The target was a MazG nucleotide pyrophosphohydrolase domain protein, from a family of enzymes that cleave nucleoside triphosphates. The binding site lay across its helices, and the binder was a 116-residue nanobody.

Target sequence: MTAAPPPATNPSPVTLPPPGQDVSLRNVQDLIRSMFGEKDAARGPEATFLWFTEEVGELAGALRGGPKEELALEFADVLAWLATLANIAGVDLEEAVRAKYGGGCPRCGAAVCVCDPAKKP

Starting nanobody: QVQLVESGGGLVRTGGSLRLSCAASGSIGSKYFAKWYRQAPGLQREWIATILSLGRTKYASSVEGRFTGSRENEETVYLYLNNLEPEDTAVYYCEVELKHTRQTYWGQGTQVTVSS

A model of the two together, with the target as the first chain:
Amino acid sequence: MTAAPPPATNPSPVTLPPPGQDVSLRNVQDLIRSMFGEKDAARGPEATFLWFTEEVGELAGALRGGPKEELALEFADVLAWLATLANIAGVDLEEAVRAKYGGGCPRCGAAVCVCDPAKKP
Amino acid sequence: QVQLVESGGGLVRTGGSLRLSCAASGSIGSKYFAKWYRQAPGLQREWIATILSLGRTKYASSVEGRFTGSRENEETVYLYLNNLEPEDTAVYYCEVELKHTRQTYWGQGTQVTVSS
């Protein structure tokens, strides 16, 4: 009896943690890369960015009104397309967020920002 | 199952115009990314236009200013070909990418022939 190793180019599908468990940014990036990575690479970064801007517009529309279920799905779409952009660009979102915000406000360092309130909103 | 049908091709003289259409059969909805490509004999398929779901467009530099893409309705996309030159002779293909599945579909193509 021999256990043949799986082919190096036959990856298993990525799934999210079960309901009730946290979903990390890396989980989302891995999921989107597994689900759509080849399609996204073929489309390229310029067209992907334009598509992302349309998703933001869809979210803006959903925020003005409509079913709460639809709004939640638009947030998921925006996050998924942002994950695609990050994947194409070779950016790990979890590392990026931690590097910029992990020590508190990027400007003043406080966990709750104490920067000058005269700053533009 | 989405099926795409391009139409509107034909023979036209240099300087002439054509309107190509890409019609989807089946329920496709409004949330898709449409692209036009062309392939001349012996050459690689060339991207020429993209039409986003809200109507924003982008063009390859080789056709910008002469070709215009637009959406007619949820199932139909047009490409207006103006000031045609013999170099525009090709089979023109429509590709649709659905937003939610990111699945792509291609039509069979429509022949455009530009005579001198």

All structures and binding effects here were computed, so however plausible, they remain unmeasured predictions. A script chose the mutations, applying each set to the best design so far, the incumbent, against which the result was then judged. Numbering runs sequentially along each chain and follows no antibody scheme.

The first design, T101S in CDR3, increased predicted affinity. The starting nanobody could not be placed reliably on the target, whereas this one settled into position with a backbone hydrogen bond between its Ser101 and target Lys39. That contact alone did not explain why losing a methyl group helped. This design became the incumbent.

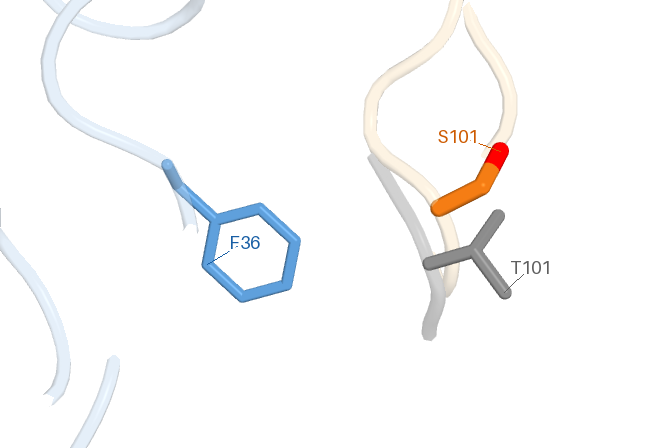
T101S near target Phe36, with the old side chain in gray, the new one in orange and the target in blue. Here and below, any dashes link polar atoms that lie close in one sampled model; a bond that most other predictions lack is treated as absent in the text.

F33Y/S53T decreased predicted affinity. In the incumbent, Phe33 of CDR1 rested against target Leu50, Trp51 and Glu54, while Ser53 of CDR2 hydrogen-bonded to that glutamate. The mutations added only a hydroxyl and a methyl, yet no dependable binding mode emerged. Either addition might have crowded this patch.

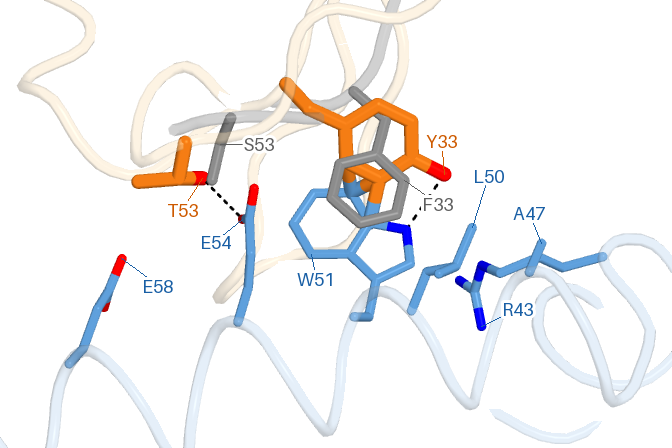
F33Y/S53T beside target Leu50, Trp51, Glu54 and Glu58.

Predicted affinity also fell with F33Q. A flexible amide replaced the ring that had lain against target Leu50 and Trp51, and the nanobody's placement became uncertain. In this background, the lost nonpolar contact may have been hard to replace.

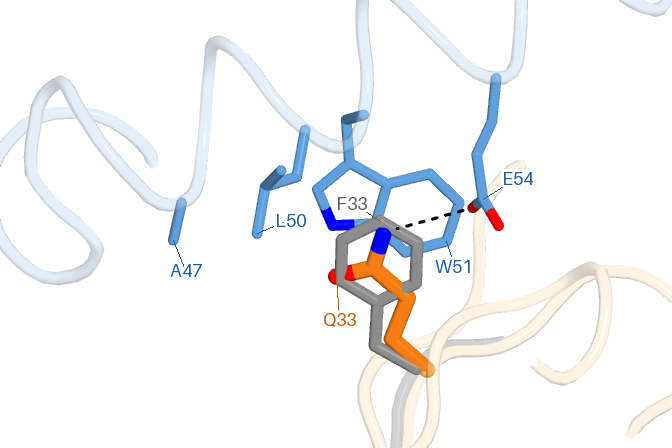
F33Q with target Ala47, Leu50, Trp51 and Glu54.

R102W, in CDR3, lowered predicted affinity. The binder's Arg102 had lain along target Phe36, Lys39 and Trp81, forming a salt bridge to Asp40 and a hydrogen bond to Thr84, despite the like charge of target Arg43 nearby. Tryptophan offers plenty of surface but no charge to pair with an aspartate, which may be why no convincing complex formed.

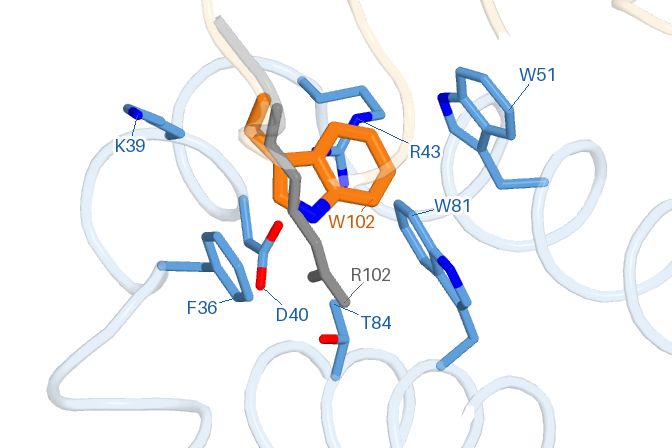
R102W laid onto the incumbent's pose, among target Phe36, Asp40, Arg43, Trp81 and Thr84.

With K31V/L52I, predicted affinity dropped steeply. Lys31 in CDR1 had made a salt bridge to target Glu58, and Leu52 in CDR2 had leaned on target Leu50 and Glu54. One mutation removed a charge and the other moved a branch closer to the backbone. The resulting complex was too uncertain to show which mattered.

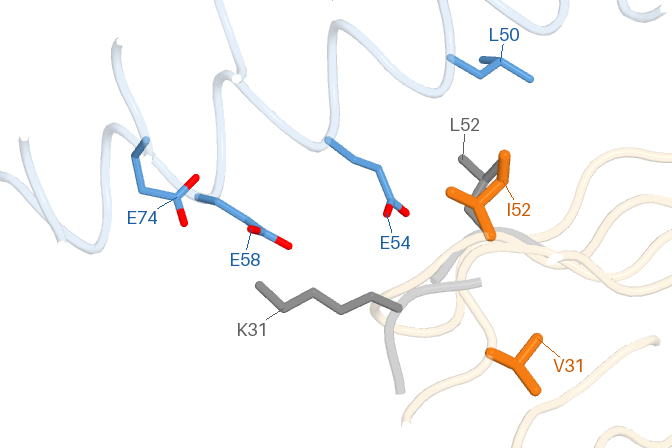
K31V/L52I overlaid on the incumbent's pose, with target Leu50, Glu54, Glu58 and Glu74.

F33L/S53Y raised predicted affinity. The binder's smaller Leu33 kept only the contact with target Trp51, but Tyr53 reached much farther than serine had. It retained the backbone hydrogen bond to target Glu54, spread against Trp51, Glu54 and Glu58, and hydrogen-bonded to Glu55 and Glu58. Elsewhere, binder Leu54 gained contact with target Gly57, and binder Arg102 lost its contact with target Lys39. A ring tipped with a hydroxyl seems well suited to this aromatic and acidic patch, although neither mutation was tested alone. Both were carried forward.

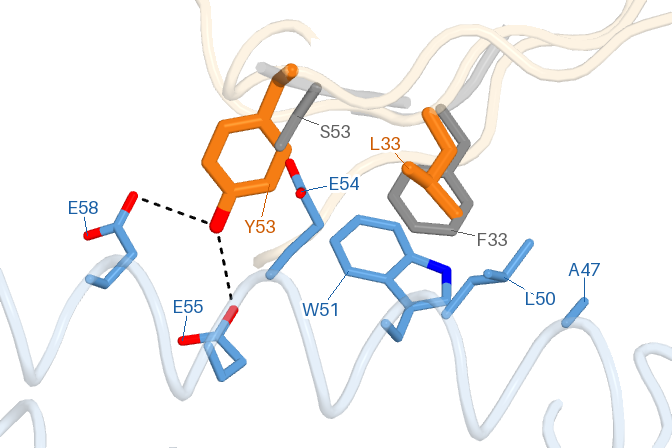
F33L/S53Y with target Leu50, Trp51, Glu54, Glu55 and Glu58.

L33Q/L54R brought a large decrease in predicted affinity. The binder gave up two leucines, one against target Trp51 and the other against target Glu54 and Gly57. With polar side chains at both positions it had no reliable placement, and this design alone could not separate their effects.

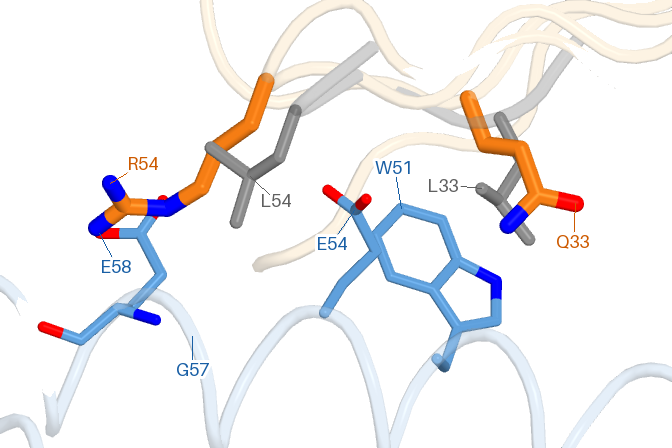
L33Q/L54R near target Trp51, Glu54, Gly57 and Glu58.

T50I/R102I likewise cut predicted affinity sharply. Thr50 in CDR2 had only grazed target Leu50, whereas binder Arg102 had engaged target Phe36, Asp40, Trp81 and Thr84. Isoleucine has neither arginine's reach nor its polar tip, making R102I the likelier cause, though the paired change and an unresolved binding mode left that unproven.

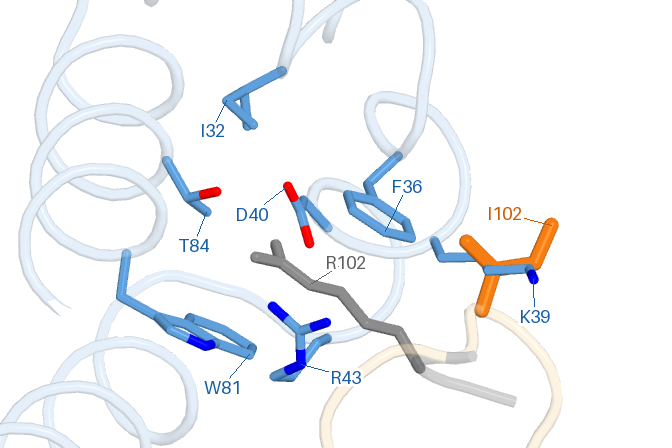
R102I placed on the incumbent's pose, with target Phe36, Asp40, Trp81 and Thr84.

L33Q by itself greatly decreased predicted affinity. Without the leucine against target Trp51, the nanobody again lacked a well-defined position. This mutation could therefore have accounted for the drop with L33Q/L54R, leaving the effect of that arginine an open question.

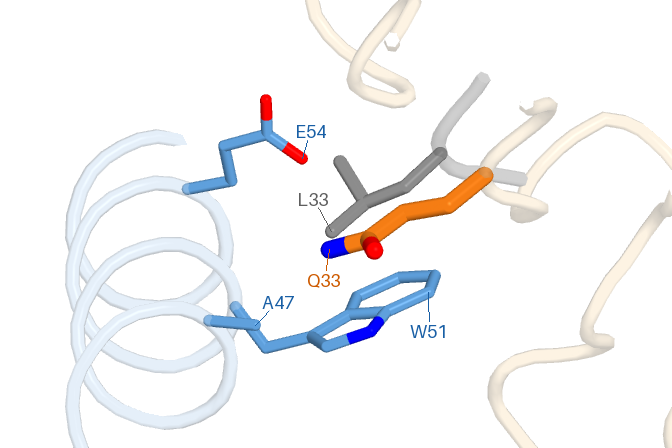
L33Q beside target Ala47, Trp51 and Glu54.

Predicted affinity fell a long way with E97D in CDR3. The binder's Glu97 had touched both Arg43 and Trp51 of the target, forming a salt bridge with the first and a hydrogen bond with the second. Aspartate keeps the charge but is one carbon shorter. The lack of a trustworthy complex suggested that reach mattered here.

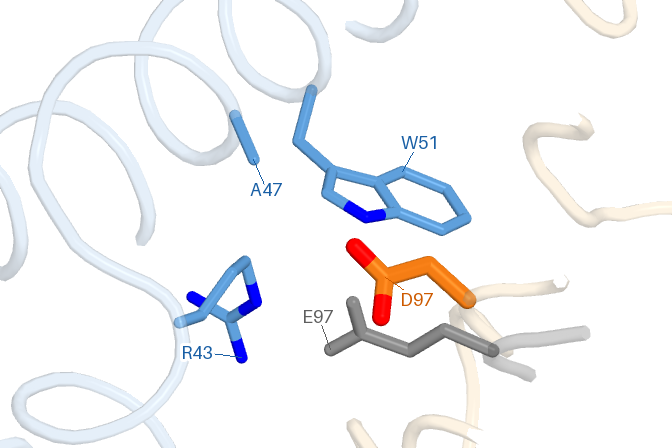
E97D with target Arg43, Ala47 and Trp51.

K99R, also in CDR3, produced a steep decrease in predicted affinity. The binder's Lys99 had run past target Trp51 to place its charge among Glu55, Glu58 and Asp77. Arginine is also positive, but its broad, flat tip may not have fitted where lysine's compact amine did. No clear binding mode remained.

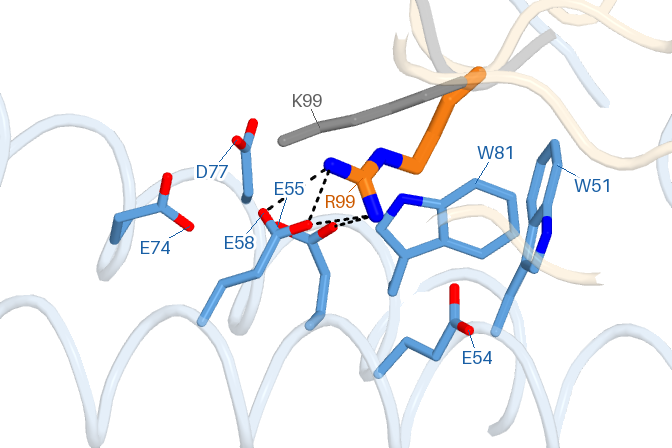
K99R amid target Trp51, Glu55, Glu58 and Asp77.

L33Q/K58H/Q103D increased predicted affinity. This time binder Gln33 stayed against target Trp51 and added hydrogen bonds to it and to Glu54. In CDR2, His58 lay against target Leu50 as the lysine had, and in CDR3, Asp103 turned a glancing contact with target Lys39 into a salt bridge. Binder Thr50 also settled onto target Leu50, and binder Arg102 regained contact with target Lys39.

Since L33Q alone had hurt the same incumbent, one or both of its companions evidently changed the balance. Perhaps the new salt bridge steadied the complex enough for glutamine's hydrogen bonds, which need precise geometry, to form. All three mutations passed into the incumbent.

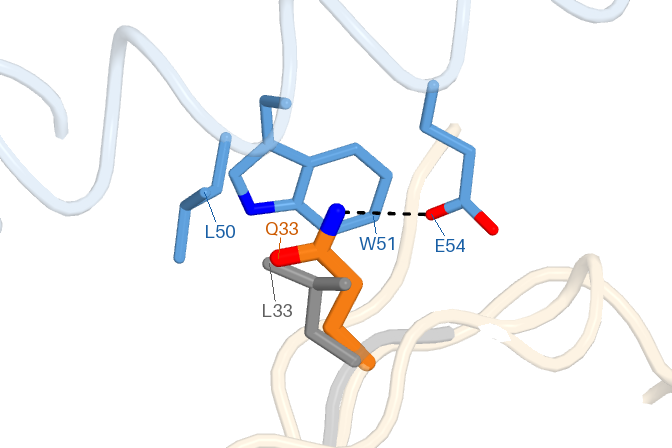
L33Q with target Leu50, Trp51 and Glu54.

K31N/Q33M/D103Q sent predicted affinity sharply down. The binder lost its salt bridges to target Glu58 and Lys39, along with the hydrogen bonds from Gln33. Its new Met33 touched target Leu50 and Trp51, and its Leu52 gained contact with target Leu50, but the added nonpolar contact apparently could not repay the polar losses.

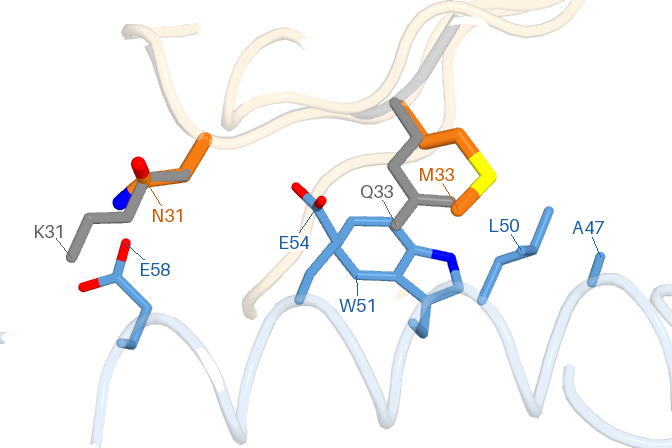
K31N/Q33M near target Leu50, Trp51, Glu54 and Glu58.

A decrease in predicted affinity followed T50S/Y53F/K99E. Binder Ser50 no longer held contact with target Leu50. Binder Phe53 preserved the ring's contacts but, lacking a hydroxyl, lost the hydrogen bonds to target Glu55 and Glu58. Binder Glu99 put a negative charge beside target Glu55 and Asp77, where lysine had made salt bridges. Any of these could have contributed.

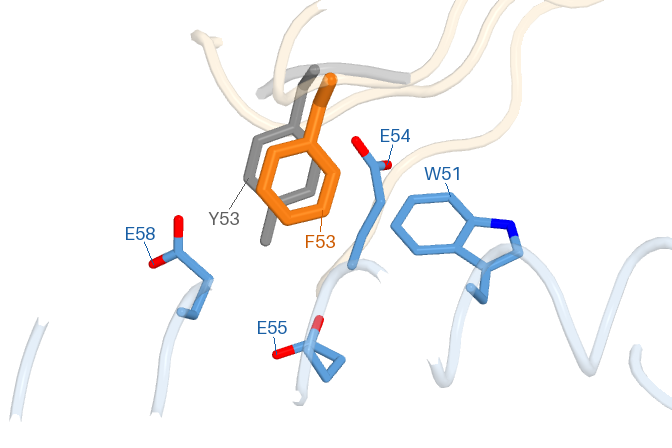
Y53F beside target Trp51, Glu54, Glu55 and Glu58.

L98P reduced predicted affinity. Both leucine and proline only brushed target Trp51, so the contacts offered no explanation. Proline restricts the backbone and might have strained CDR3 between the binder's Glu97 and Lys99.

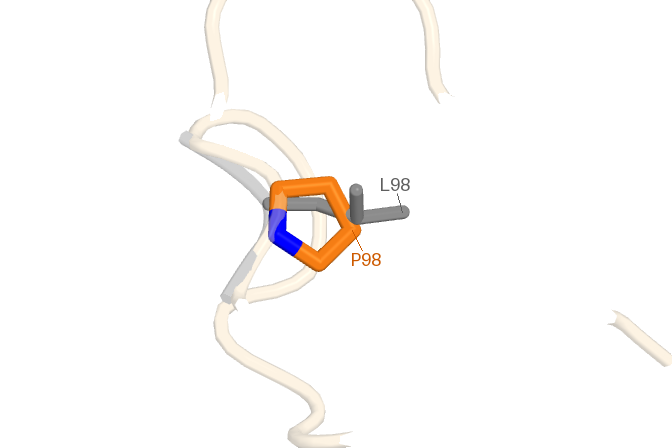
L98P, with no target residue close enough to be drawn.

K31M/Y32L/Y53T caused a large fall in predicted affinity. Methionine could not reproduce binder Lys31's salt bridge to target Glu58, and threonine was presumably too short to cover target Trp51 and the neighboring glutamates as binder Tyr53 had. Tyr32 in CDR1 had made only marginal contact with target Trp51. The altered nanobody could not be positioned with any certainty.

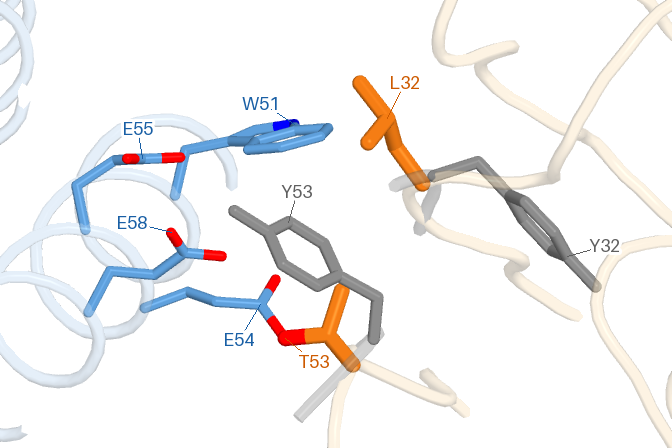
Y32L/Y53T superimposed on the incumbent's pose, with target Trp51, Glu54, Glu55 and Glu58.

Predicted affinity rose with L54R alone. The binder's Arg54 kept the backbone hydrogen bond to target Glu54 and the contact with Glu58, and it traded leucine's packing against target Glu54 and Gly57 for a salt bridge to Glu58. Next door, binder Tyr53 lost its hydrogen bond to target Glu58 but gained packing against Glu55. A positive charge plausibly suited this acidic stretch, and the earlier drop with L54R had come alongside L33Q in a background that did not tolerate the glutamine. This design became the incumbent.

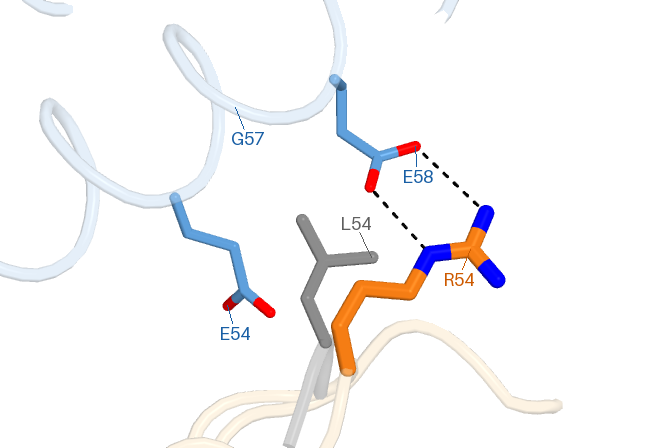
L54R with target Glu54, Gly57 and Glu58.

Y32H/R54Q/R102Q decreased predicted affinity substantially. Binder His32 skimmed target Trp51 much as tyrosine had, but replacing the arginines removed their salt bridges to target Glu58 and Asp40 and the hydrogen bond to Thr84. Binder Tyr53 also lost contacts with target Trp51, Glu54 and Glu55. Binder Gln102 kept its packing and hydrogen-bonded to target Arg43, and binder Lys31 picked up a salt bridge to target Glu58, but these were apparently too little compensation.

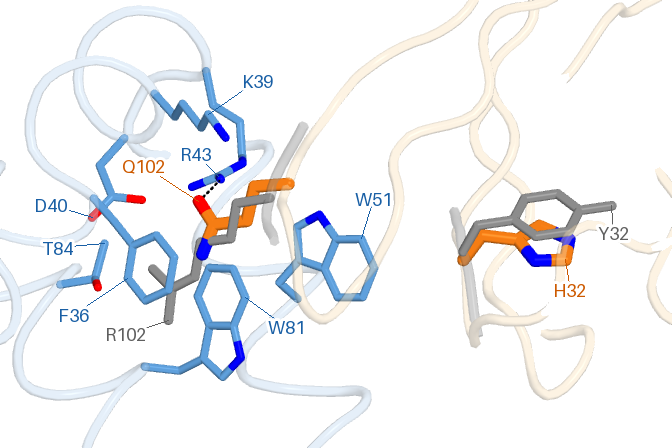
Y32H/R102Q with target Phe36, Asp40, Arg43, Trp51 and Trp81.

R102Y led to a steep decline in predicted affinity and left the binding mode unresolved. Tyrosine can pack and donate a hydrogen bond, but it cannot form a salt bridge with target Asp40. Every replacement tried at this binder position lacked a positive charge, suggesting that arginine's charge mattered as well as its shape.

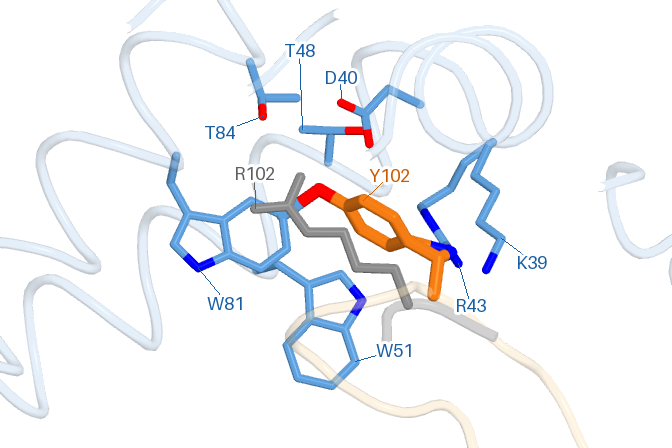
R102Y among target Lys39, Asp40, Arg43, Trp81 and Thr84.

The best design overall was the incumbent established by L54R, which differed from the start by F33Q/S53Y/L54R/K58H/T101S/Q103D. Its predicted affinity was far higher than the starting nanobody's, and its interface was modelled with confidence.

Final sequence: QVQLVESGGGLVRTGGSLRLSCAASGSIGSKYQAKWYRQAPGLQREWIATILYRGRTHYASSVEGRFTGSRENEETVYLYLNNLEPEDTAVYYCEVELKHSRDTYWGQGTQVTVSS

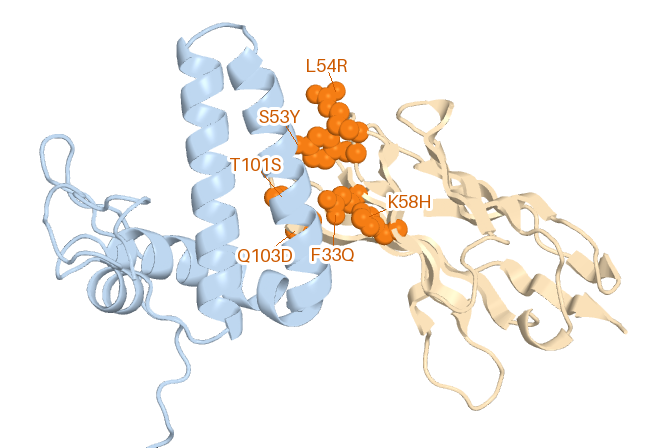
The final complex, with the target in pale blue, the nanobody in pale orange and the side chains that differ from the start as orange spheres.

Taken together, the predictions favored a binder that surrounded target Trp51 and matched the charges on either side of it. The clearest evidence came from CDR3, where single mutations supported Glu97 against target Arg43 and Trp51, Lys99 against target Glu55 and Asp77, and Arg102 reaching along target Phe36 and Trp81 while pairing with Asp40. Serine was preferred to threonine at binder position 101. Binder Asp103 complemented target Lys39, though its contribution was never isolated.

In CDR2, the favored residues were Tyr53, with its ring against target Trp51 and a hydrogen bond to Glu55, and a positive Arg54 beside target Glu58, while binder Thr50 and His58 covered target Leu50. Position 33 in CDR1 depended on context: glutamine hydrogen-bonded to target Trp51 and Glu54, but was favored only once K58H/Q103D accompanied it.

The predictions argued against shortening binder Glu97, enlarging Lys99 or reversing its charge, putting proline at position 98, and replacing Arg102 with a neutral side chain. On this surface, they favored charged side chains whose length and shape fitted their partners as well as their sign did.